The binder, an antibody Fv, covers a patch of strands and loops on a membrane-bound serine protease from Staphylococcus. An exposed phenylalanine and a valine lie there beside a polar run of glutamate, asparagine and arginine.

Target: MDKVILKDSTNSESGYNSHDNRSHLVGKTAQTVTDLRPAGIIFCENERIDAVSDGNFILRNKTVKILEVEGTRVVVREVD

Starting design: VH: EVQLQQSGPELEKPGASVKISCMASGYTSTDNSFNWVKQSNGKSLEWIGNILIRYDFIRYNQKFKDKATLTVDKSSSTAYMQLKSLTSEDSAVYYCARQDFDGTKLSAMEYWGQGTSVTVSS VL: DIVMTQSPATLSVTPGDRVSLSCRASQSVTNNLHWYQQKSHESPRLLIKYASQSVIPSRFSGSGSGSDFTLSINSVEPEDVGVYYCQNGLGDAYTFGSGTKLEIK

In silico complex, binder last:
């Protein structure tokens, strides 16, 4: 279980800076690491990112597109 | 300490395929990636792609997606790259390299194999 | 792809010199920029990760962020002869500069 690691390690200014730095990811594709029901984890290029689906649940190991980044919130939609 | 041992030199004809290997030893973690890098003319470096072992995620440089196929055998800690439809432009030294993954982010390429020379001639 | 431009192409120096190697990205890569050294007939070797994080305590240091980066060698030694590459770690593909060849006069 890594739920504590995800929460505990990201509440610093680095966590916010990482999400602010993530606006460049809009339009890029990623892979789901977990189911998104609607929240979960994606992997985009070099890192794991907390994300939410754009409506429908998305299963793990699916290709998604990053639609928007707002602060810490990354919204994705399944493609193909 | 992690060590990467690549397969030996290859001499092939145009149109053939070649599969080169990269075996990791000195295990530290399964949370890392294997990268492949082409070096042409002893200088130009081009990233071909990587495979993130934990999730079996494969990412290709678009330039190479129709040329290279990346696979991994987790039980032997061995990565493979197959190059198809070889031409003289594929003659190069090919390196494998590993990025460690700290659970959140991939690091730089910290460990490199010794390189595999591929020569394509008629 | 993010284009990485290195200058100068060749740098001829005397042992003991302090030198700086330049790397410019065609767009911001934040601090996701790494430096490698490649000596003749050897594999590349990581020197600096994330612009400024030295892998081994050494005469090498890195600086910069965004699109302009510098690798500094505070006192060049003959063993530093080789080619130095910067690498973008942010874009759709990792990309390398064309390298700076360091040689001793």
């Amino acid at each position: 279980m890594d739920k504590v690691i995800l929460k505990d390690s990201t509440n610093s200014e680095s966590g916010y800076n990482s999400h602010d730095n993530r606006s460049h990811l809009v339009g890029k594709t990623a892979q789901t690491v977990t189911d998104l029901r609607p929240a979960g984890i994606i992997f985009c290029e070099n890192e794991r990112i907390d994300a939410v689906s754009d409506g429908n649940f998305i299963l793990r190991n699916k290709t998604v597109k990053i639609l928007e980044v707002e602060g810490t919130r990354v919204v994705v939609r399944e493609v193909d | 300490e992690v060590q990467l041992q690549q397969s030996g030199p290859e001499l092939e004809k145009p149109g053939a395929s070649v599969k080169i290997s990269c075996m990791a030893s000195g295990y530290t973690s399964t949370d890392n990636s294997f990268n492949w890098v082409k070096q042409s003319n002893g200088k130009s470096l081009e990233w071909i792609g990587n495979i993130l072992i934990r999730y079996d995620f494969i990412r290709y440089n678009q330039k190479f997606k129709d040329k290279a196929t990346l696979t991994v055998d987790k039980s032997s800690s061995t990565a493979y790259m197959q190059l198809k439809s070889l031409t003289s432009e594929d003659s190069a030294v090919y390196y494998c390299a590993r990025q460690d993954f700290d659970g959140t982010k991939l690091s730089a390429m910290e460990y490199w194999g010794q390189g595999t020379s591929v020569t394509v001639s008629s | 792809d993010i284009v990485m431009t290195q200058s100068p192409a060749t740098l001829s120096v005397t042992p003991g010199d302090r030198v700086s190697l330049s790397c410019r990205a065609s767009q911001s890569v934040t601090n996701n920029l790494h430096w490698y050294q490649q000596k003749s007939h050897e594999s590349p070797r990581l020197l600096i990760k994330y612009a400024s994080q030295s892998v081994i305590p050494s005469r090498f240091s890195g600086s910069g962020s965004g699109s302009d980066f510098t690798l500094s060698i505070n006192s060049v030694e003959p063993e530093d002869v080789g080619v130095y590459y910067c690498q973008n770690g942010l874009g759709d593909a990792y990309t390398f500069g064309s390298g700076t060849k360091l040689e001793i006069k």

All structures and binding outcomes here are computed, and none is measured. Numbering is sequential along each chain. Each candidate is built on and compared with the template, the best design so far.

The first candidate has tryptophan in place of heavy-chain Tyr55 and isoleucine in place of heavy-chain Leu106, and is predicted to bind worse. In the template, Tyr55 rests on target Val33 and hydrogen-bonds to Arg48, while Leu106 lies against Phe43 and Asn46. The candidate has no reliable pose, and either the lost hydroxyl or the altered branching could be responsible.

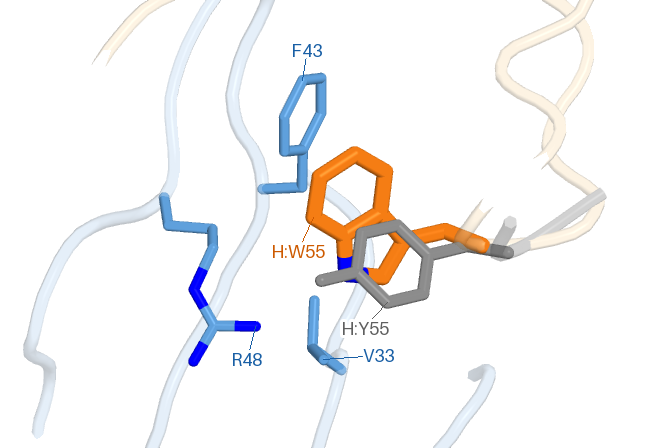
Tryptophan in place of heavy-chain Tyr55, overlaid near target Val33, Phe43 and Arg48, with the old side chain gray, the new orange and the target blue. Only one of the repeated predictions is pictured each time, with dashes for its possible hydrogen bonds; the text goes by what most predictions agree on, which may be fewer bonds.

With arginine in place of heavy-chain Leu106, computed binding goes down. The pose is uncertain, but a charged side chain is probably a poor substitute for leucine against the ring of target Phe43.

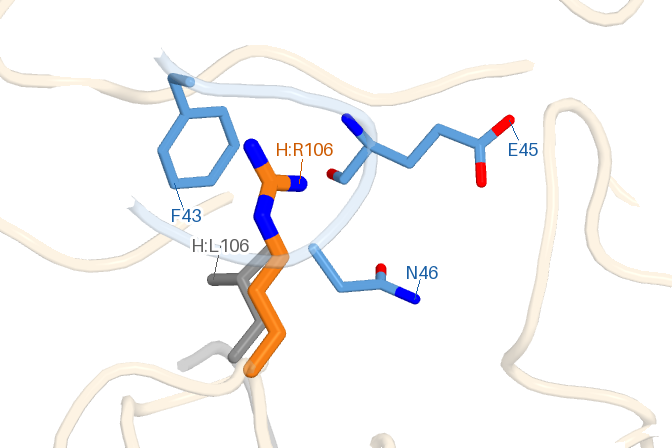
Arginine in place of heavy-chain Leu106, overlaid near target Phe43, Glu45 and Asn46.

Tyrosine in place of heavy-chain Phe101 leaves predicted binding about level. Phenylalanine packs against target Phe43, whereas tyrosine only grazes Phe43 and Arg48. The hydroxyl seems tolerated without adding anything, and the template stays.

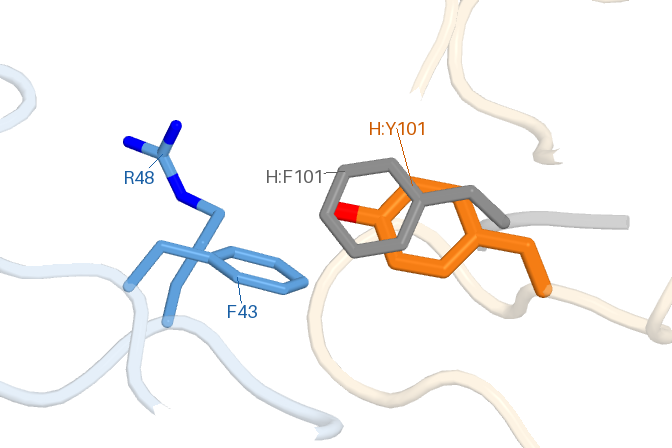
Tyrosine in place of heavy-chain Phe101, with target Phe43 and Arg48.

Tyrosine in place of heavy-chain Lys105, together with proline in place of light-chain Gly91, is predicted to destabilize the complex. Lys105 lies along target Glu47, and Gly91 just brushes Glu45. Removing a positive charge or restricting the loop could each hurt, and no dependable pose emerges to suggest which.

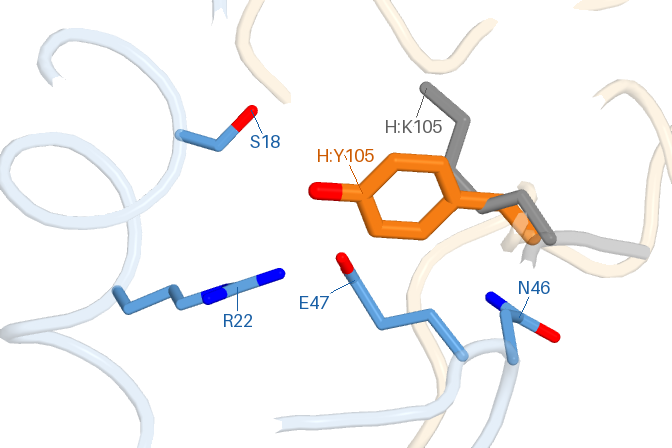
Tyrosine in place of heavy-chain Lys105, overlaid near target Ser18, Arg22, Asn46 and Glu47.

Tryptophan in place of light-chain Tyr94 gives a predicted loss. Tyrosine both touches and hydrogen-bonds to target Asn46. The new contacts cannot be assigned with confidence, but a larger ring lacking the hydroxyl may be unable to do the same job.

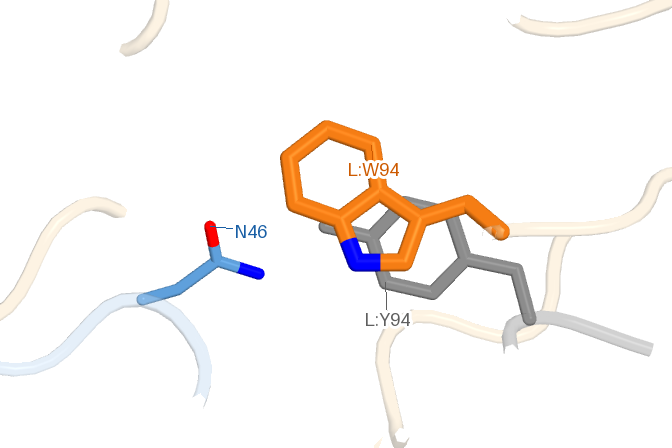
Tryptophan in place of light-chain Tyr94, with target Asn46.

A candidate with lysine in place of heavy-chain Thr104 and arginine in place of heavy-chain Lys105 is expected to bind much like the template, which is kept. Position 104 retains its backbone bond to target Arg48, and Arg105 lies against Asn46 as well as Glu47. Lys104, however, brings positive charge near target Arg22, so the effects may cancel.

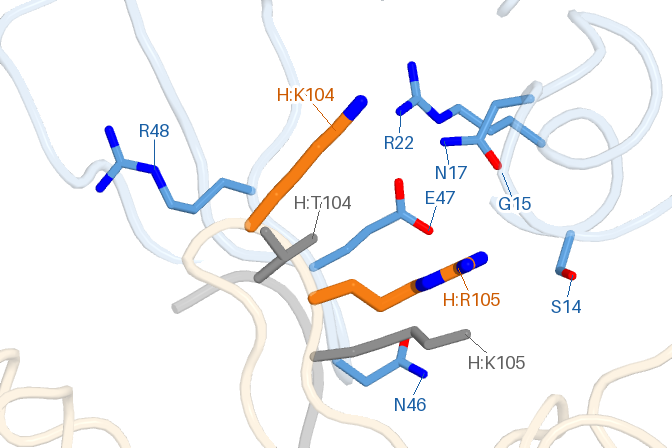
Lysine and arginine in place of heavy-chain Thr104 and Lys105, with target Arg22, Asn46, Glu47 and Arg48.

Proline in place of light-chain Asp92 is predicted to stabilize the complex, and this candidate becomes the template. Aspartate forms a salt bridge with target Lys28 but also sits near the like charge of Glu45; proline makes no lasting contact. Relief of that repulsion, or a stiffer loop, may outweigh the lost bridge. Elsewhere, heavy-chain Arg59 shifts its packing from target Glu45 to Phe43, and the backbone of heavy-chain Tyr55 gains a hydrogen bond to Arg60. Heavy-chain Leu106 trades packing on Asn46 for further hydrogen bonding to it.

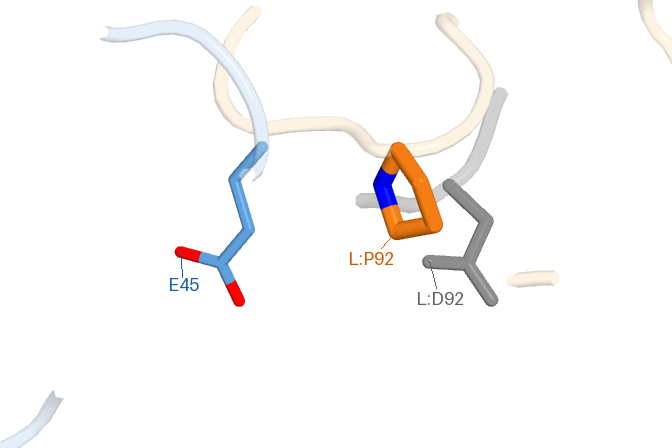
Proline in place of light-chain Asp92, overlaid near target Glu45.

Computed binding falls sharply with tyrosine in place of heavy-chain Gly103. The glycine backbone hydrogen-bonds to target Arg48. The candidate cannot be placed reliably, but this loop may need glycine's small size or unusual backbone freedom to make that approach.

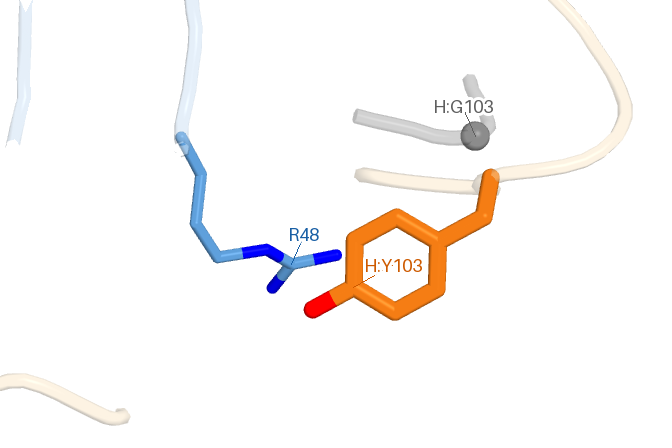
Tyrosine in place of heavy-chain Gly103, overlaid near target Arg48.

Lysine in place of heavy-chain Arg59 brings a large predicted loss. Arginine lies on target Phe43 and hydrogen-bonds to the backbone of Glu45. Lysine keeps the charge but yields no trustworthy pose, which suggests that the reach and flat, hydrogen-bonding tip of arginine matter.

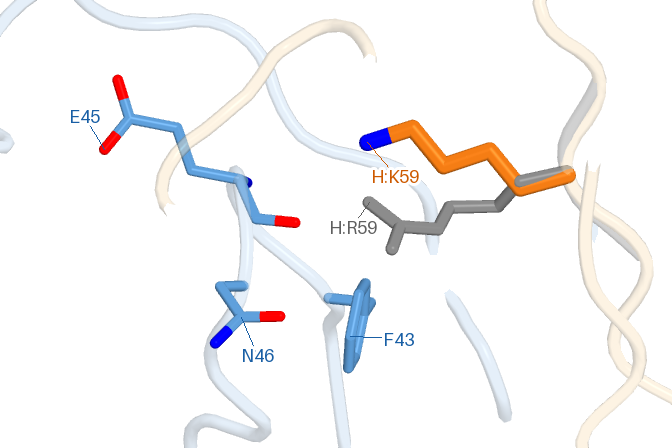
Lysine in place of heavy-chain Arg59, overlaid near target Phe43, Glu45 and Asn46.

With serine in place of heavy-chain Phe57, the Fv is expected to be a far weaker binder. The phenyl ring spans target Gln31, Val33 and Phe43. Small, polar serine probably leaves that surface uncovered, although its pose is unresolved.

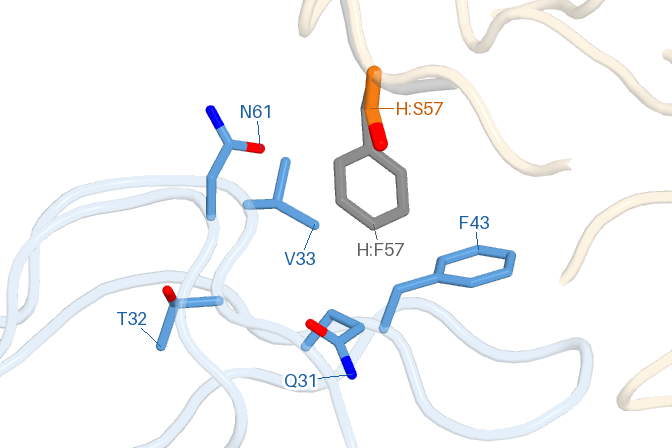
Serine in place of heavy-chain Phe57, overlaid near target Gln31, Val33 and Phe43.

Arginine in place of heavy-chain Lys105, this time alone, gives a large predicted gain and is carried forward. Lysine merely rests against target Glu47, while arginine forms a salt bridge with it. That pairing plausibly helps, even as heavy-chain Arg59 loses its bond to the Glu45 backbone.

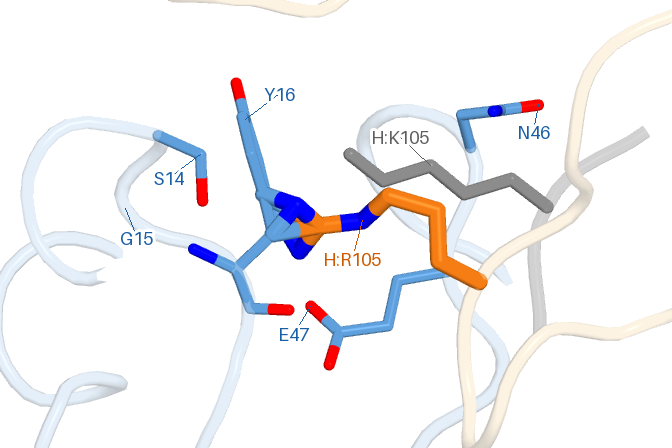
Arginine in place of heavy-chain Lys105, with target Tyr16, Asn46 and Glu47.

Valine in place of heavy-chain Ile53, with isoleucine in place of heavy-chain Asp102, is predicted to bind better, and both replacements enter the template. Neither position holds a steady contact with the target before or after, so the contacts do not explain the result, and neither replacement can be credited alone.

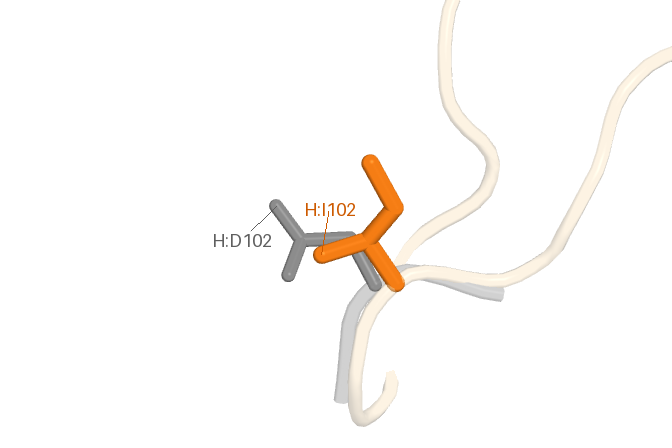
Isoleucine in place of heavy-chain Asp102, with no target residue close enough to draw.

Restoring lysine in place of heavy-chain Arg105 makes little predicted difference. The salt bridge with target Glu47 goes, but the packing remains. The template keeps arginine, though its advantage evidently is not consistent across designs, and the bridge should not be regarded as essential.

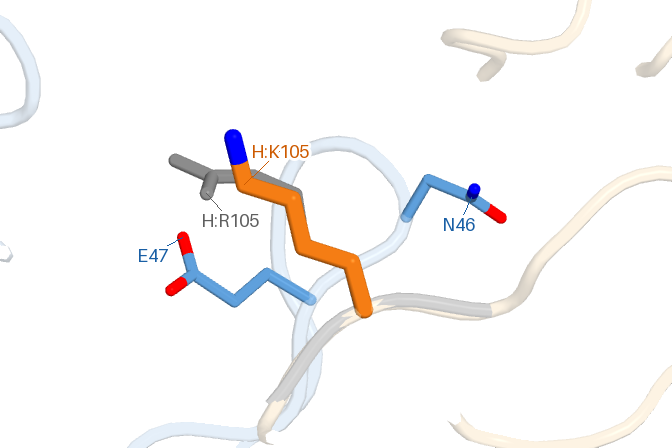
Lysine in place of heavy-chain Arg105, overlaid near target Asn46 and Glu47.

Isoleucine in place of heavy-chain Tyr55, combined with glutamate in place of heavy-chain Phe101, is predicted to destabilize the complex greatly. Ile55 still touches target Val33 but gives up the packing and hydrogen bond with Arg48 and the backbone bond to Arg60. Glu101 exchanges packing on Phe43 and Arg48 for a salt bridge with Arg48, while heavy-chain Asp31 loses its own bridge to that residue. The new charge pair thus appears only to displace another, at the cost of aromatic cover, though the replacements cannot be judged separately.

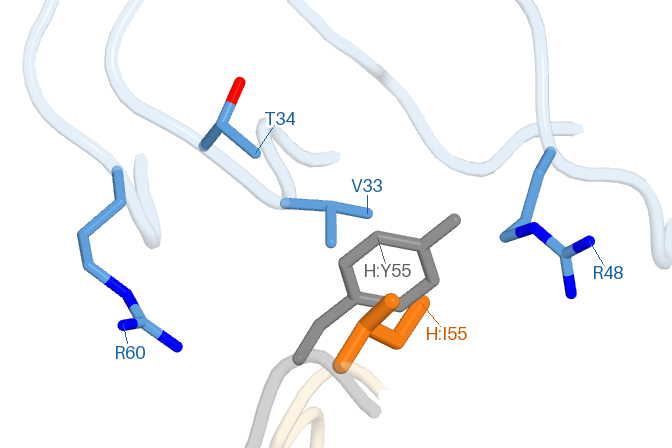
Isoleucine in place of heavy-chain Tyr55, with target Val33, Thr34, Arg48 and Arg60.

Computed binding holds about steady with tryptophan in place of heavy-chain Phe57, so the template stands. Tryptophan keeps the contacts with target Gln31 and Val33, reaches Phe43, and hydrogen-bonds to Asn61 and the Thr32 backbone. The site seems to have room for a larger ring, but these added contacts bring no predicted benefit.

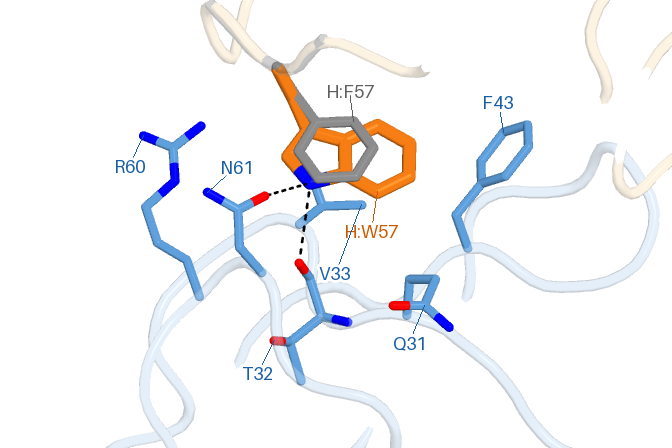
Tryptophan in place of heavy-chain Phe57, overlaid near target Gln31, Thr32, Val33, Phe43 and Asn61.

The candidate with aspartate in place of heavy-chain Ser107 and leucine in place of light-chain Gly91 is expected to be a weaker binder. Position 107 stays clear of the target. Leu91 newly touches target Phe43 and bonds to Asn46 through its backbone, and light-chain Asn32 also gains a bond to Asn46. On the heavy chain, Tyr55 reaches target Thr34, but Arg59 leaves Phe43, Arg105 stops packing on Glu47, and Leu106 loses some hydrogen bonding to Asn46. Leucine may crowd out established contacts, although the aspartate could also contribute.

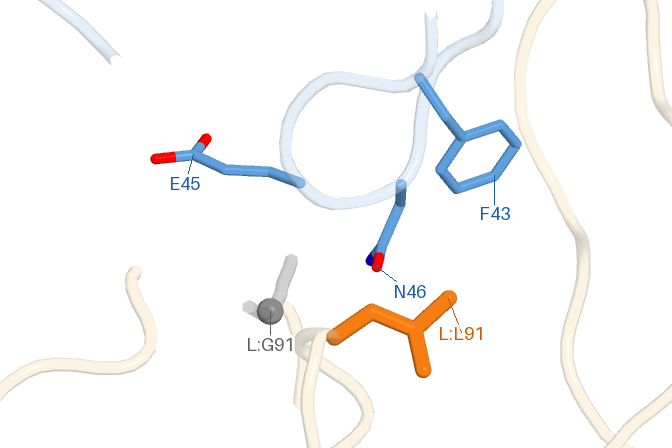
Leucine in place of light-chain Gly91, with target Phe43, Glu45 and Asn46.

Isoleucine in place of heavy-chain Phe57, alongside tyrosine in place of heavy-chain Arg59, produces a large predicted loss. Ile57 still meets target Gln31 and Val33 and adds Asn61, and Tyr59 still covers Phe43, while heavy-chain Asp56 loses its backbone bond to Arg60. Such modest changes hardly account for the size of the drop; the missing ring at 57 or the missing arginine at 59 may matter.

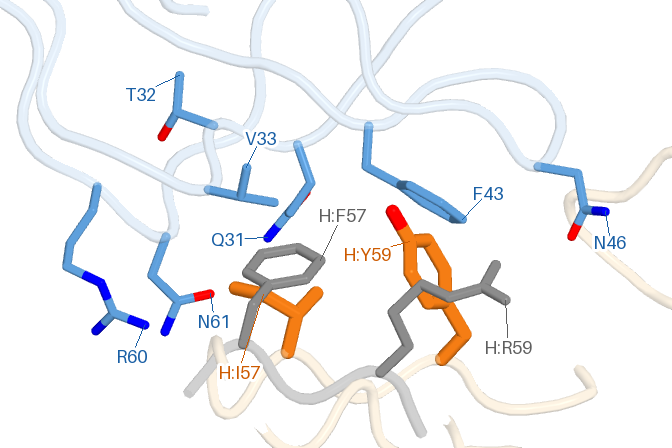
Isoleucine and tyrosine in place of heavy-chain Phe57 and Arg59, with target Gln31, Val33, Phe43, Arg60 and Asn61.

The best design overall carries light-chain Pro92 and heavy-chain Val53, Ile102 and Arg105. It is predicted to bind far better than the starting design, with a confidently modelled interface.

Final design: VH: EVQLQQSGPELEKPGASVKISCMASGYTSTDNSFNWVKQSNGKSLEWIGNILVRYDFIRYNQKFKDKATLTVDKSSSTAYMQLKSLTSEDSAVYYCARQDFIGTRLSAMEYWGQGTSVTVSS VL: DIVMTQSPATLSVTPGDRVSLSCRASQSVTNNLHWYQQKSHESPRLLIKYASQSVIPSRFSGSGSGSDFTLSINSVEPEDVGVYYCQNGLGPAYTFGSGTKLEIK

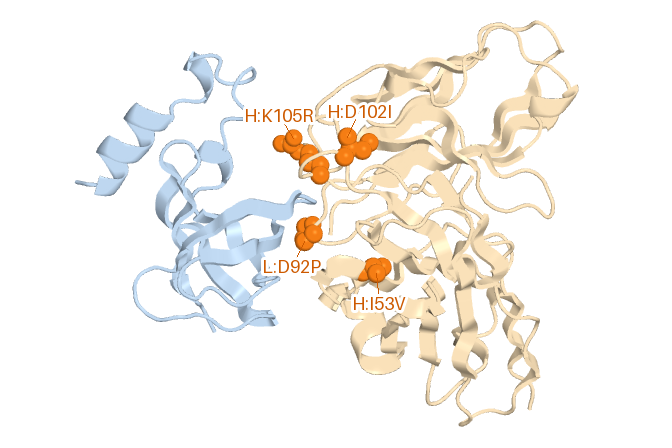
The whole final complex, with the target pale blue, the binder pale orange and the replaced side chains as orange spheres.

Against this target, the predictions favor covering Phe43 with heavy-chain Leu52, Arg59, Phe101 and Leu106, and covering Val33 with aromatic rings at heavy-chain 55 and 57. Tyrosine is tolerated at 101 and tryptophan at 57. Target Arg48 is best served by heavy-chain Tyr55, Phe101 and Asp31, together with the backbone of Gly103 and Thr104. Target Asn46 is held by light-chain Tyr94 and by backbone bonds from both chains. Opposite target Glu47, heavy-chain 105 suits a long basic side chain, with arginine matching or exceeding lysine in the predictions. Near target Glu45, proline is favored over aspartate at light-chain 92.

The predictions discourage bulk at heavy-chain 103, serine at 57, lysine at 59, arginine at 106 and tryptophan at light-chain 94. They also caution against replacing heavy-chain Tyr55 or light-chain Gly91, though that evidence comes only from paired replacements.